# Nanobody mutations at the interface with ribosomal protein bS6

The target is bS6, a protein of the small ribosomal subunit, from Candidatus Levybacteria; the sequence may represent one domain of it. The binding site lies mainly on β-strands and mixes hydrophobic, polar and charged side chains.

Target sequence: MRKYQLTLVTKSSDSAKKKAIDSVKGMLKAAKIEKEEELGEKDLAYSIKRETKGFYTNYLFSADSLPAGFEKRLNADENVLRFLVIKL

Starting nanobody (VHH, 124 residues): QVQLQESGGGLVQAGDSLRLSCAASGRTSILNNMGWFRQAPGKEREFVAGISLSDGSTHYADFVKGRFTISRDNVKNTVYLQMNSLKPEDTAVYYCAAHKSPFLLLMPELYDYWGQGTQVTVSS

The two are predicted to dock like this:
């Protein structure tokens, strides 16, 4: 098992946030999510997908590896503005 | 309530080393992580290195490639960035930053406390 951290930046509407979070948790079903922290809505340094604000959430999780296509699926999600995944 | 002061910047030649220091003062017991960012003119502030104040674990940006080392003096509330094999592209203002979150944060908008910055200039 390896530890990973995901910082997820979503559109701020409740609907968009929930859809993006549900998608992430669906991809991480085989992982152990150890901690989740909502950091809240913050101004973006520049517009992303016509948004000037984003909602920031952190996940700490353990898995043997990232799910196949994890980053590609996040890049394709219309509700995800930005993300960063690191192996700890 | 928390203040950060950088020092140790300057003008050096390519291949030289510098050691930056960041002294934390005030209510430092609320801090869980400290780190370094840098910003070149006309560019966005970017993560360089971070250290957990609880377990000492570290993380580095990919461009560091083993040239920089972050460390902490547990007694002095001071974090250091040892920068070796400096290149002209390392020229930037270097900022110390800190936050209360137990997460490692790589995005500058998530940091609560910032120093004023120290200039590092690397000539060819």
């Amino acid at each position: 098992m390896r530890k990973y951290q995901l910082t997820l930046v979503t559109k701020s509407s409740d609907s968009a946030k929930k859809k993006a979070i549900d998608s992430v948790k669906g991809m991480l079903k085989a992982a152990k999510i150890e901690k989740e922290e909502e950091l809240g809505e913050k101004d973006l340094a520049y517009s992303i997908k016509r948004e000037t604000k984003g909602f920031y959430t952190n996940y700490l999780f353990s898995a043997d590896s990232l799910p196949a296509g994890f980053e590609k699926r996040l890049n394709a999600d219309e509700n995800v503005l930005r993300f960063l995944v690191i192996k700890l | 309530q928390v203040q950060l002061q950088e020092s140790g910047g300057g003008l050096v030649q390519a291949g030289d080393s510098l050691r930056l220091s960041c002294a934390a003062s005030g209510r430092t017991s609320i801090l869980n992580n400290m780190g370094w960012f840098r910003q070149a003119p006309g560019k966005e502030r970017e993560f360089v290195a971070g250290i957990s104040l609880s377990d000492g674990s570290t993380h580095y940006a990919d461009f560091v490639k083993g040239r920089f080392t972050i460390s902490r003096d547990n007694v002095k509330n001071t974090v250091y960035l040892q920068m070796n094999s400096l290149k002209p592209e390392d020229t930037a203002v270097y900022y110390c930053a800190a936050h209360k979150s137990p997460f490692l944060l790589l995005m500058p908008e998530l940091y609560d406390y910032w120093g004023q910055g120290t200039q590092v200039t690397v000539s060819s």

All structures and binding outcomes here are computed, not measured. Numbering is sequential along each chain and follows no antibody scheme. Each design mutates the baseline, meaning the best nanobody so far.

## CDR3 and the strand face

For the P108G variant, predicted binding is about the same as for the starting baseline, which is retained. Neither proline nor glycine makes a lasting target contact here, so removing the ring appears to cost little.

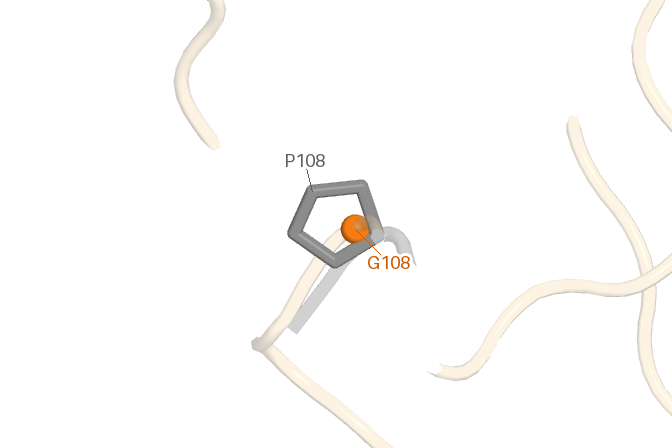
P108G is shown with the old residue in gray and the new in orange, while target residues, blue in other close-ups, are too distant to appear. Only one of the repeated predictions is pictured each time, with dashes for its possible hydrogen bonds; the discussion ignores those that don't recur across predictions.

It seems from the prediction that P102Y binds about as strongly as the baseline, and proline stays. Both residues only graze target K35 and E37, so the larger ring gains no new partner.

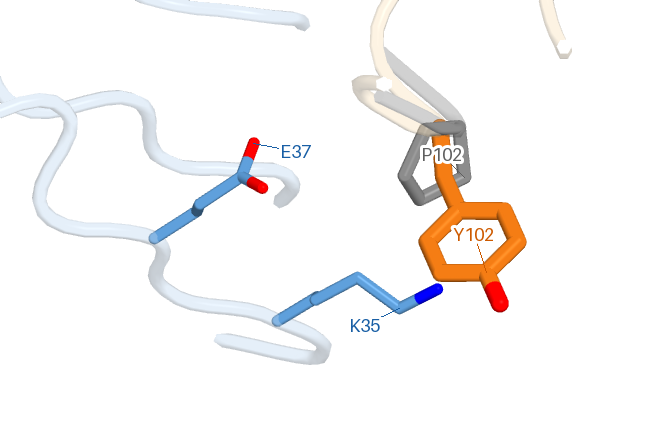
P102Y is shown beside target K35 and E37.

F103V+L110S compromises predicted affinity. In the baseline, binder F103 lies against target Q5, K35, E37, N58, Y59 and L60, while binder L110 meets target L39, K42 and Y56. The variant cannot be placed reliably. Both mutations remove nonpolar surface, a plausible cause, but their effects are not separated.

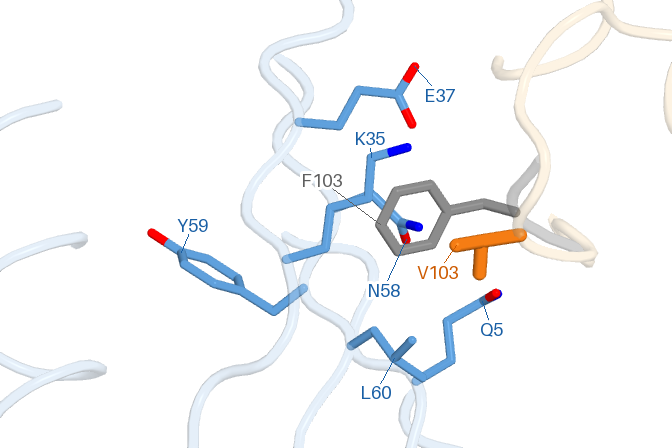
F103V is shown with target Q5, K35, E37, N58, Y59 and L60.

For F103L+L104S, modelled binding is weaker. Binder L104 normally hydrogen-bonds to target Q5 through the backbone and rests on target I86. The new geometry is uncertain, but losing both an aromatic ring and a hydrophobic neighbour probably reduces packing.

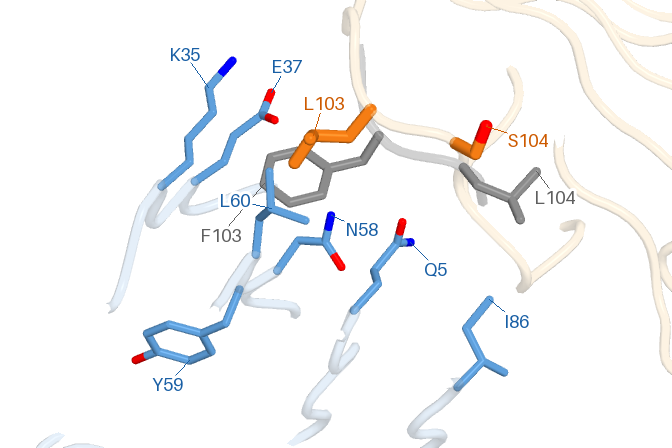
F103L+L104S is shown with target residues including Q5, L60 and I86.

The E109D variant seems, in the model, to bind less strongly than the baseline. Binder E109 forms a salt bridge with target R82 and both contacts and hydrogen-bonds to target Y56. Aspartate keeps the charge but is one methylene shorter. It may lack the reach, although no dependable structure emerges to confirm this.

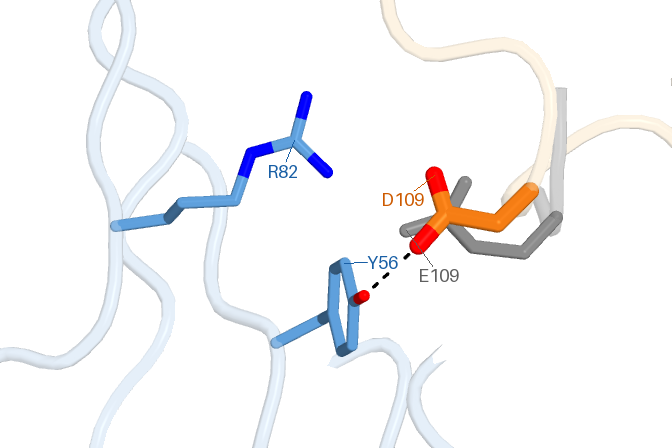
E109D is shown with target Y56 and R82.

## The target's C-terminal edge and adjoining strands

L104F+L105I boosts predicted affinity and becomes the baseline. Binder F104 keeps the backbone hydrogen bond to target Q5, while its packing shifts from target I86 to the terminal L88. Binder I105, like leucine, only brushes target L39 and N58. The ring's contact with a hydrophobic leucine is a plausible source of the gain, but neither mutation is tested alone.

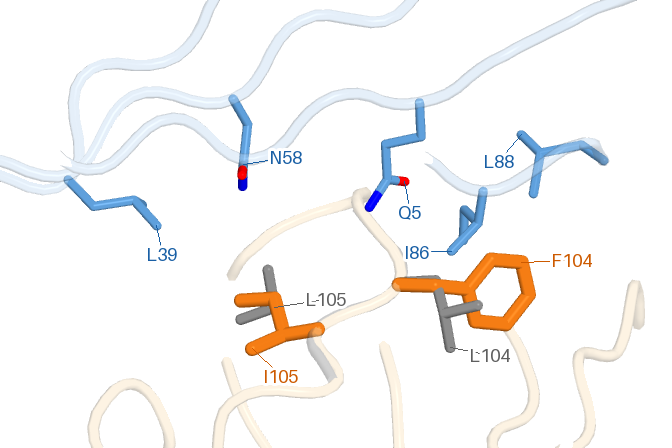
L104F+L105I is shown with target Q5, L39, N58, I86 and L88.

For F103Y+L110P, computed binding is worse. Binder Y103 retains only target K35 and L60 from phenylalanine's broad footprint, and binder P110 keeps target L39 and Y56 but loses K42. Elsewhere, binder I105 settles against target L39, binder M107 reaches target F83, and binder E109 hydrogen-bonds to the backbone of target A45. The loop seems to rearrange without making up for its losses.

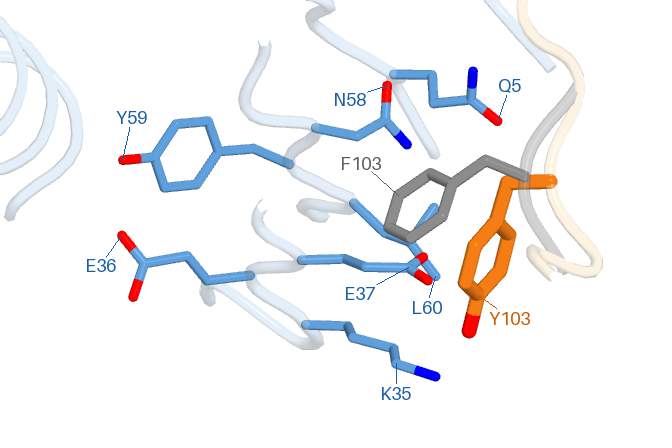
F103Y is shown with target residues including K35, E37 and L60.

It seems that L106F binds less strongly than the baseline in the prediction. Binder L106 sits against target L84 and I86, an aliphatic patch well matched to leucine. The variant has no clear binding orientation, and the rigid ring may fit this patch poorly.

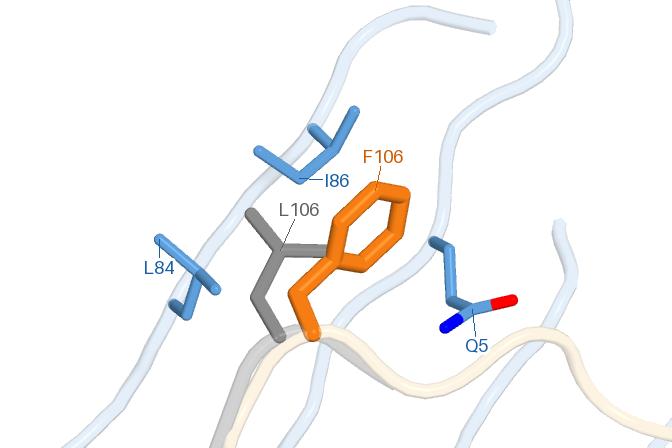
L106F is shown with target Q5, L84 and I86.

F104L+L106I lowers expected affinity. Binder L104 returns from target L88 to I86 and keeps its backbone bond to Q5. Binder I106 still meets target L84 and I86, but binder H59 in CDR2 loses its contact with I86. Either the missing ring or the altered branching could be responsible.

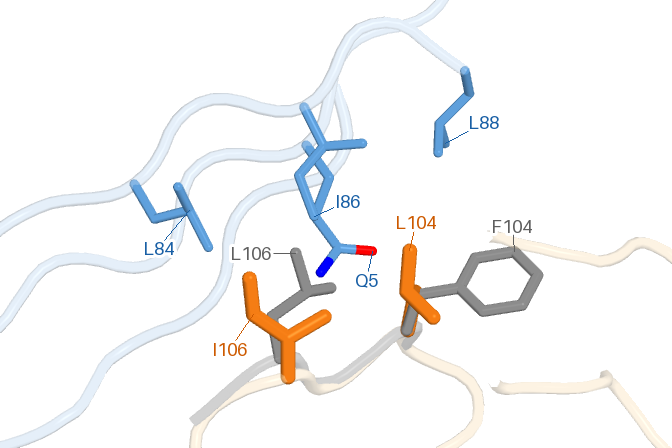
F104L+L106I is shown with target Q5, L84, I86 and L88.

## The central strands and the surface around target Y56

For M107I, predicted binding is weaker. Binder M107 extends across target T7, V9, Y56 and R82. Isoleucine is shorter and branches near the backbone, so it may not span this surface, though its placement is unresolved.

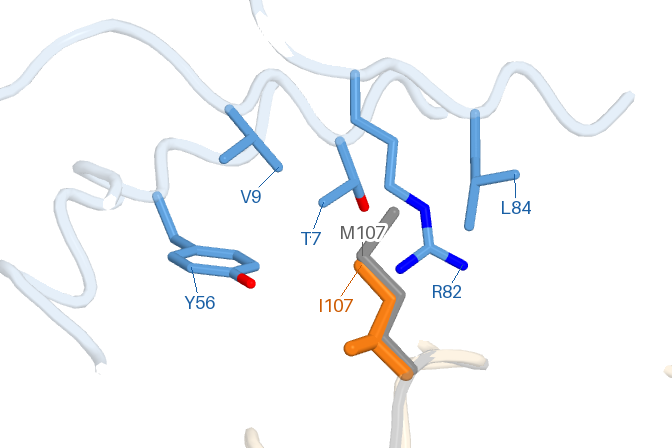
M107I is shown with target T7, V9, Y56, R82 and L84.

F103L+L106W appears, as modelled, to bind less strongly than the baseline. It removes the binder ring near target Y59 and L60 and adds bulk where leucine meets target L84 and I86. No trustworthy complex results, and either size mismatch could contribute.

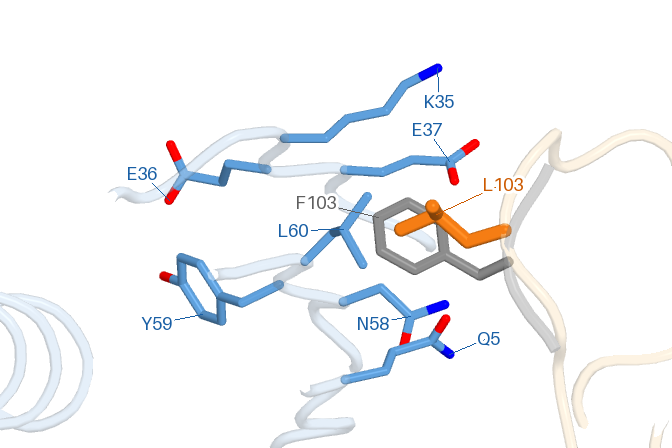
F103L is shown with target residues including N58, Y59 and L60.

The L110Y mutation severely compromises predicted affinity. Binder L110 fits among target L39, K42 and Y56, whereas the tyrosine variant finds no convincing arrangement. A larger ring with a polar tip may be hard to accommodate there.

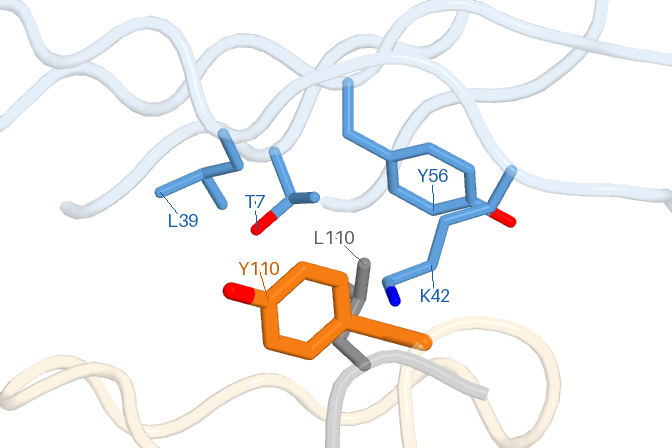
L110Y is shown with target T7, L39, K42 and Y56.

For F103E+E109Y, computed binding is far worse. One mutation puts a negative charge where the binder's phenyl ring lies beside target E37, and the other removes the charge paired with target R82. Repulsion and a lost salt bridge are reasonable inferences, but the structure is too uncertain to show either.

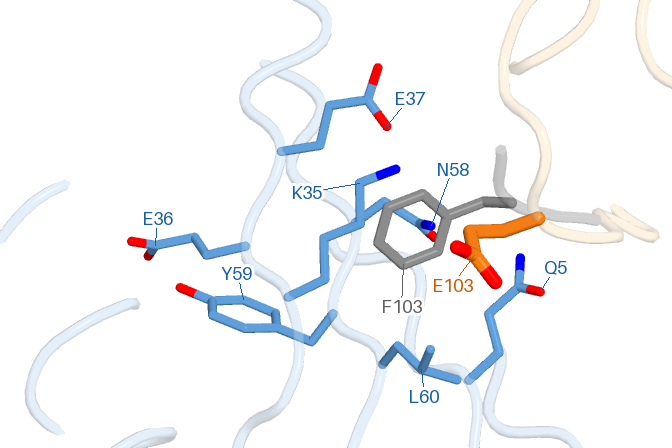
F103E is shown with target residues including K35, E36 and E37.

It seems from the model that M107W binds more strongly than the baseline, which it replaces. Binder W107 keeps methionine's contacts with target T7, V9, Y56 and R82 and adds F83 and L84, while binder F103 gains target E36. Binder E109 loses its hydrogen bond and packing with target Y56, and binder L110 loses target L39. The indole's wider coverage of this partly hydrophobic surface apparently outweighs those losses.

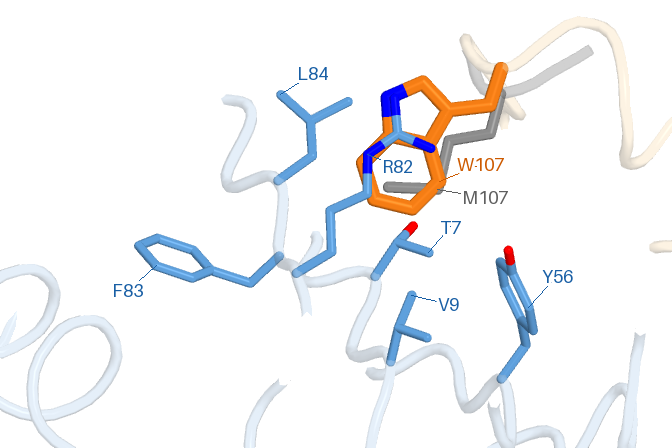
M107W is shown with target T7, V9, Y56, R82, F83 and L84.

## CDR1 and the CDR3 contact loop

The L31I mutation raises predicted affinity and is carried forward. Neither side chain at this CDR1 position touches the target consistently, so contacts do not explain the gain.

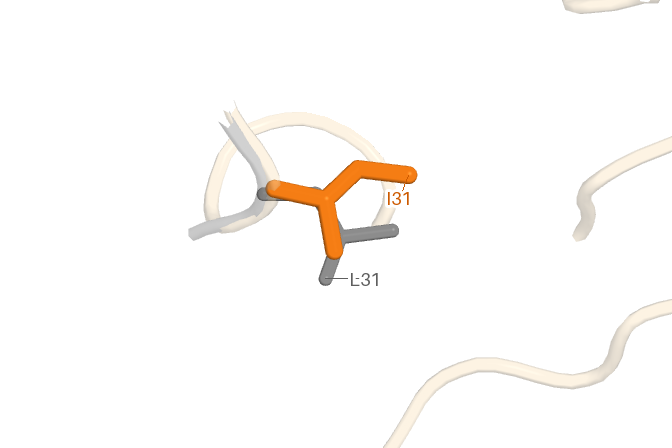
L31I is shown with no target residue close enough to draw.

For W107P, modelled binding is much weaker. Proline removes the indole that stretches from target V9 to L84, and it also constrains the backbone. Both effects could matter, as the variant has no well-defined position on the target.

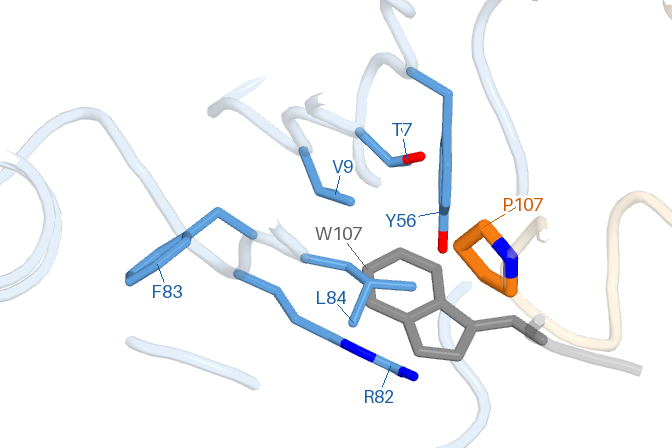
W107P is shown with target T7, V9, Y56, R82, F83 and L84.

F104Y is predicted to bind far less strongly than the baseline. Binder Y104 keeps the backbone bond to target Q5 and the contact with L88, and the only loss is between binder F103 and target E36. The added hydroxyl may be poorly accommodated, but the contacts do not account for so large a drop.

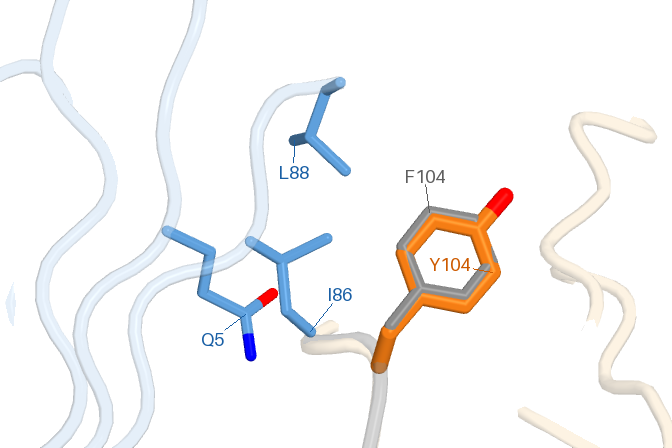
F104Y is shown with target Q5, I86 and L88.

I30S+I105L boosts computed affinity and becomes the baseline. Binder position 30 makes no persistent contact before or after. Binder I105 has none in the preceding baseline either, and the restored leucine only skims target L39 and N58. The contacts offer little explanation, and neither mutation can be credited alone.

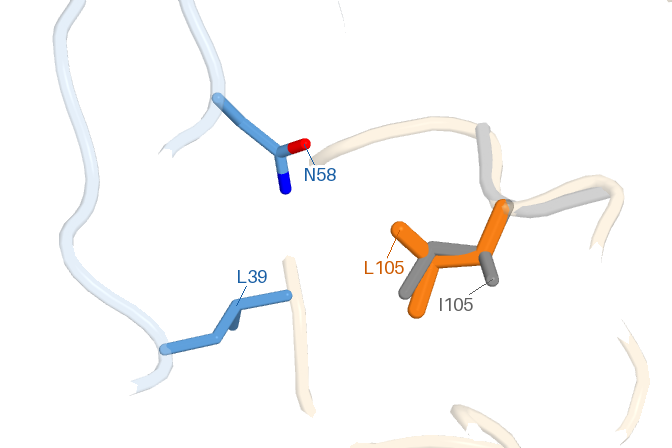
I105L is shown with target L39 and N58.

For L106P+L110I, predicted binding is worse. Binder P106 keeps target L84 but loses I86, and binder I110 keeps target K42 and Y56 but loses L39. Binder H59 also leaves target I86, binder F104 moves from target L88 to L84 and I86, and binder S101 gains a hydrogen bond to target N58. This rearrangement seems not to replace the packing of the two leucines.

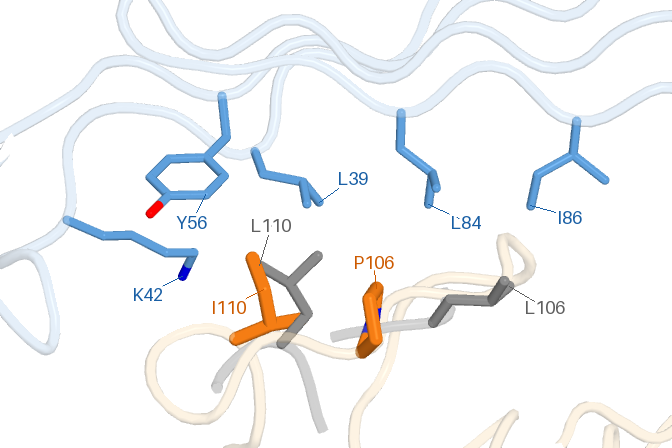
L106P+L110I is shown with target L39, K42, Y56, L84 and I86.

## The complete interface

The best design carries I30S+L31I+L104F+M107W, with position 105 back to its original leucine. It is predicted to bind far better than the starting nanobody, and its interface is modelled with confidence.

Final sequence: QVQLQESGGGLVQAGDSLRLSCAASGRTSSINNMGWFRQAPGKEREFVAGISLSDGSTHYADFVKGRFTISRDNVKNTVYLQMNSLKPEDTAVYYCAAHKSPFFLLWPELYDYWGQGTQVTVSS

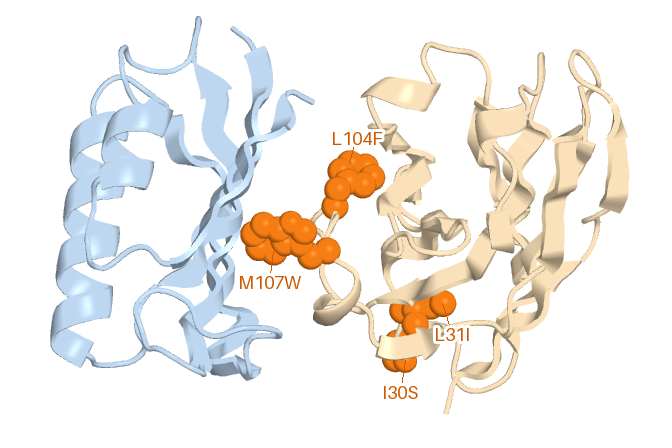
The final complex is shown with the target in pale blue, the binder in pale orange and side chains that differ from the start as orange spheres.

The predictions favor a largely hydrophobic CDR3 laid across the target's strands. Phenylalanine suits binder position 103, where it covers target Q5, K35 to E37 and N58 to L60. It also suits position 104, against target L88 with a backbone bond to Q5. Tryptophan at 107 spans the central surface, while leucines at 106 and 110 meet target L84 and I86, and target L39, K42 and Y56, respectively. Glutamate at 109 pairs with target R82 and, in the final model, again hydrogen-bonds to Y56. Binder S101 hydrogen-bonds to target E37 and binder H59 rests on target I86, although neither position is varied.

The predictions disfavor tyrosine at binder positions 104 and 110, phenylalanine at 106, isoleucine or proline at 107, and aspartate at 109. Every design that replaces binder F103 also fares worse, though always with a second mutation. Added bulk is therefore favored only at particular positions, and the predicted gain from L31I suggests that residues outside the contact surface are also worth varying.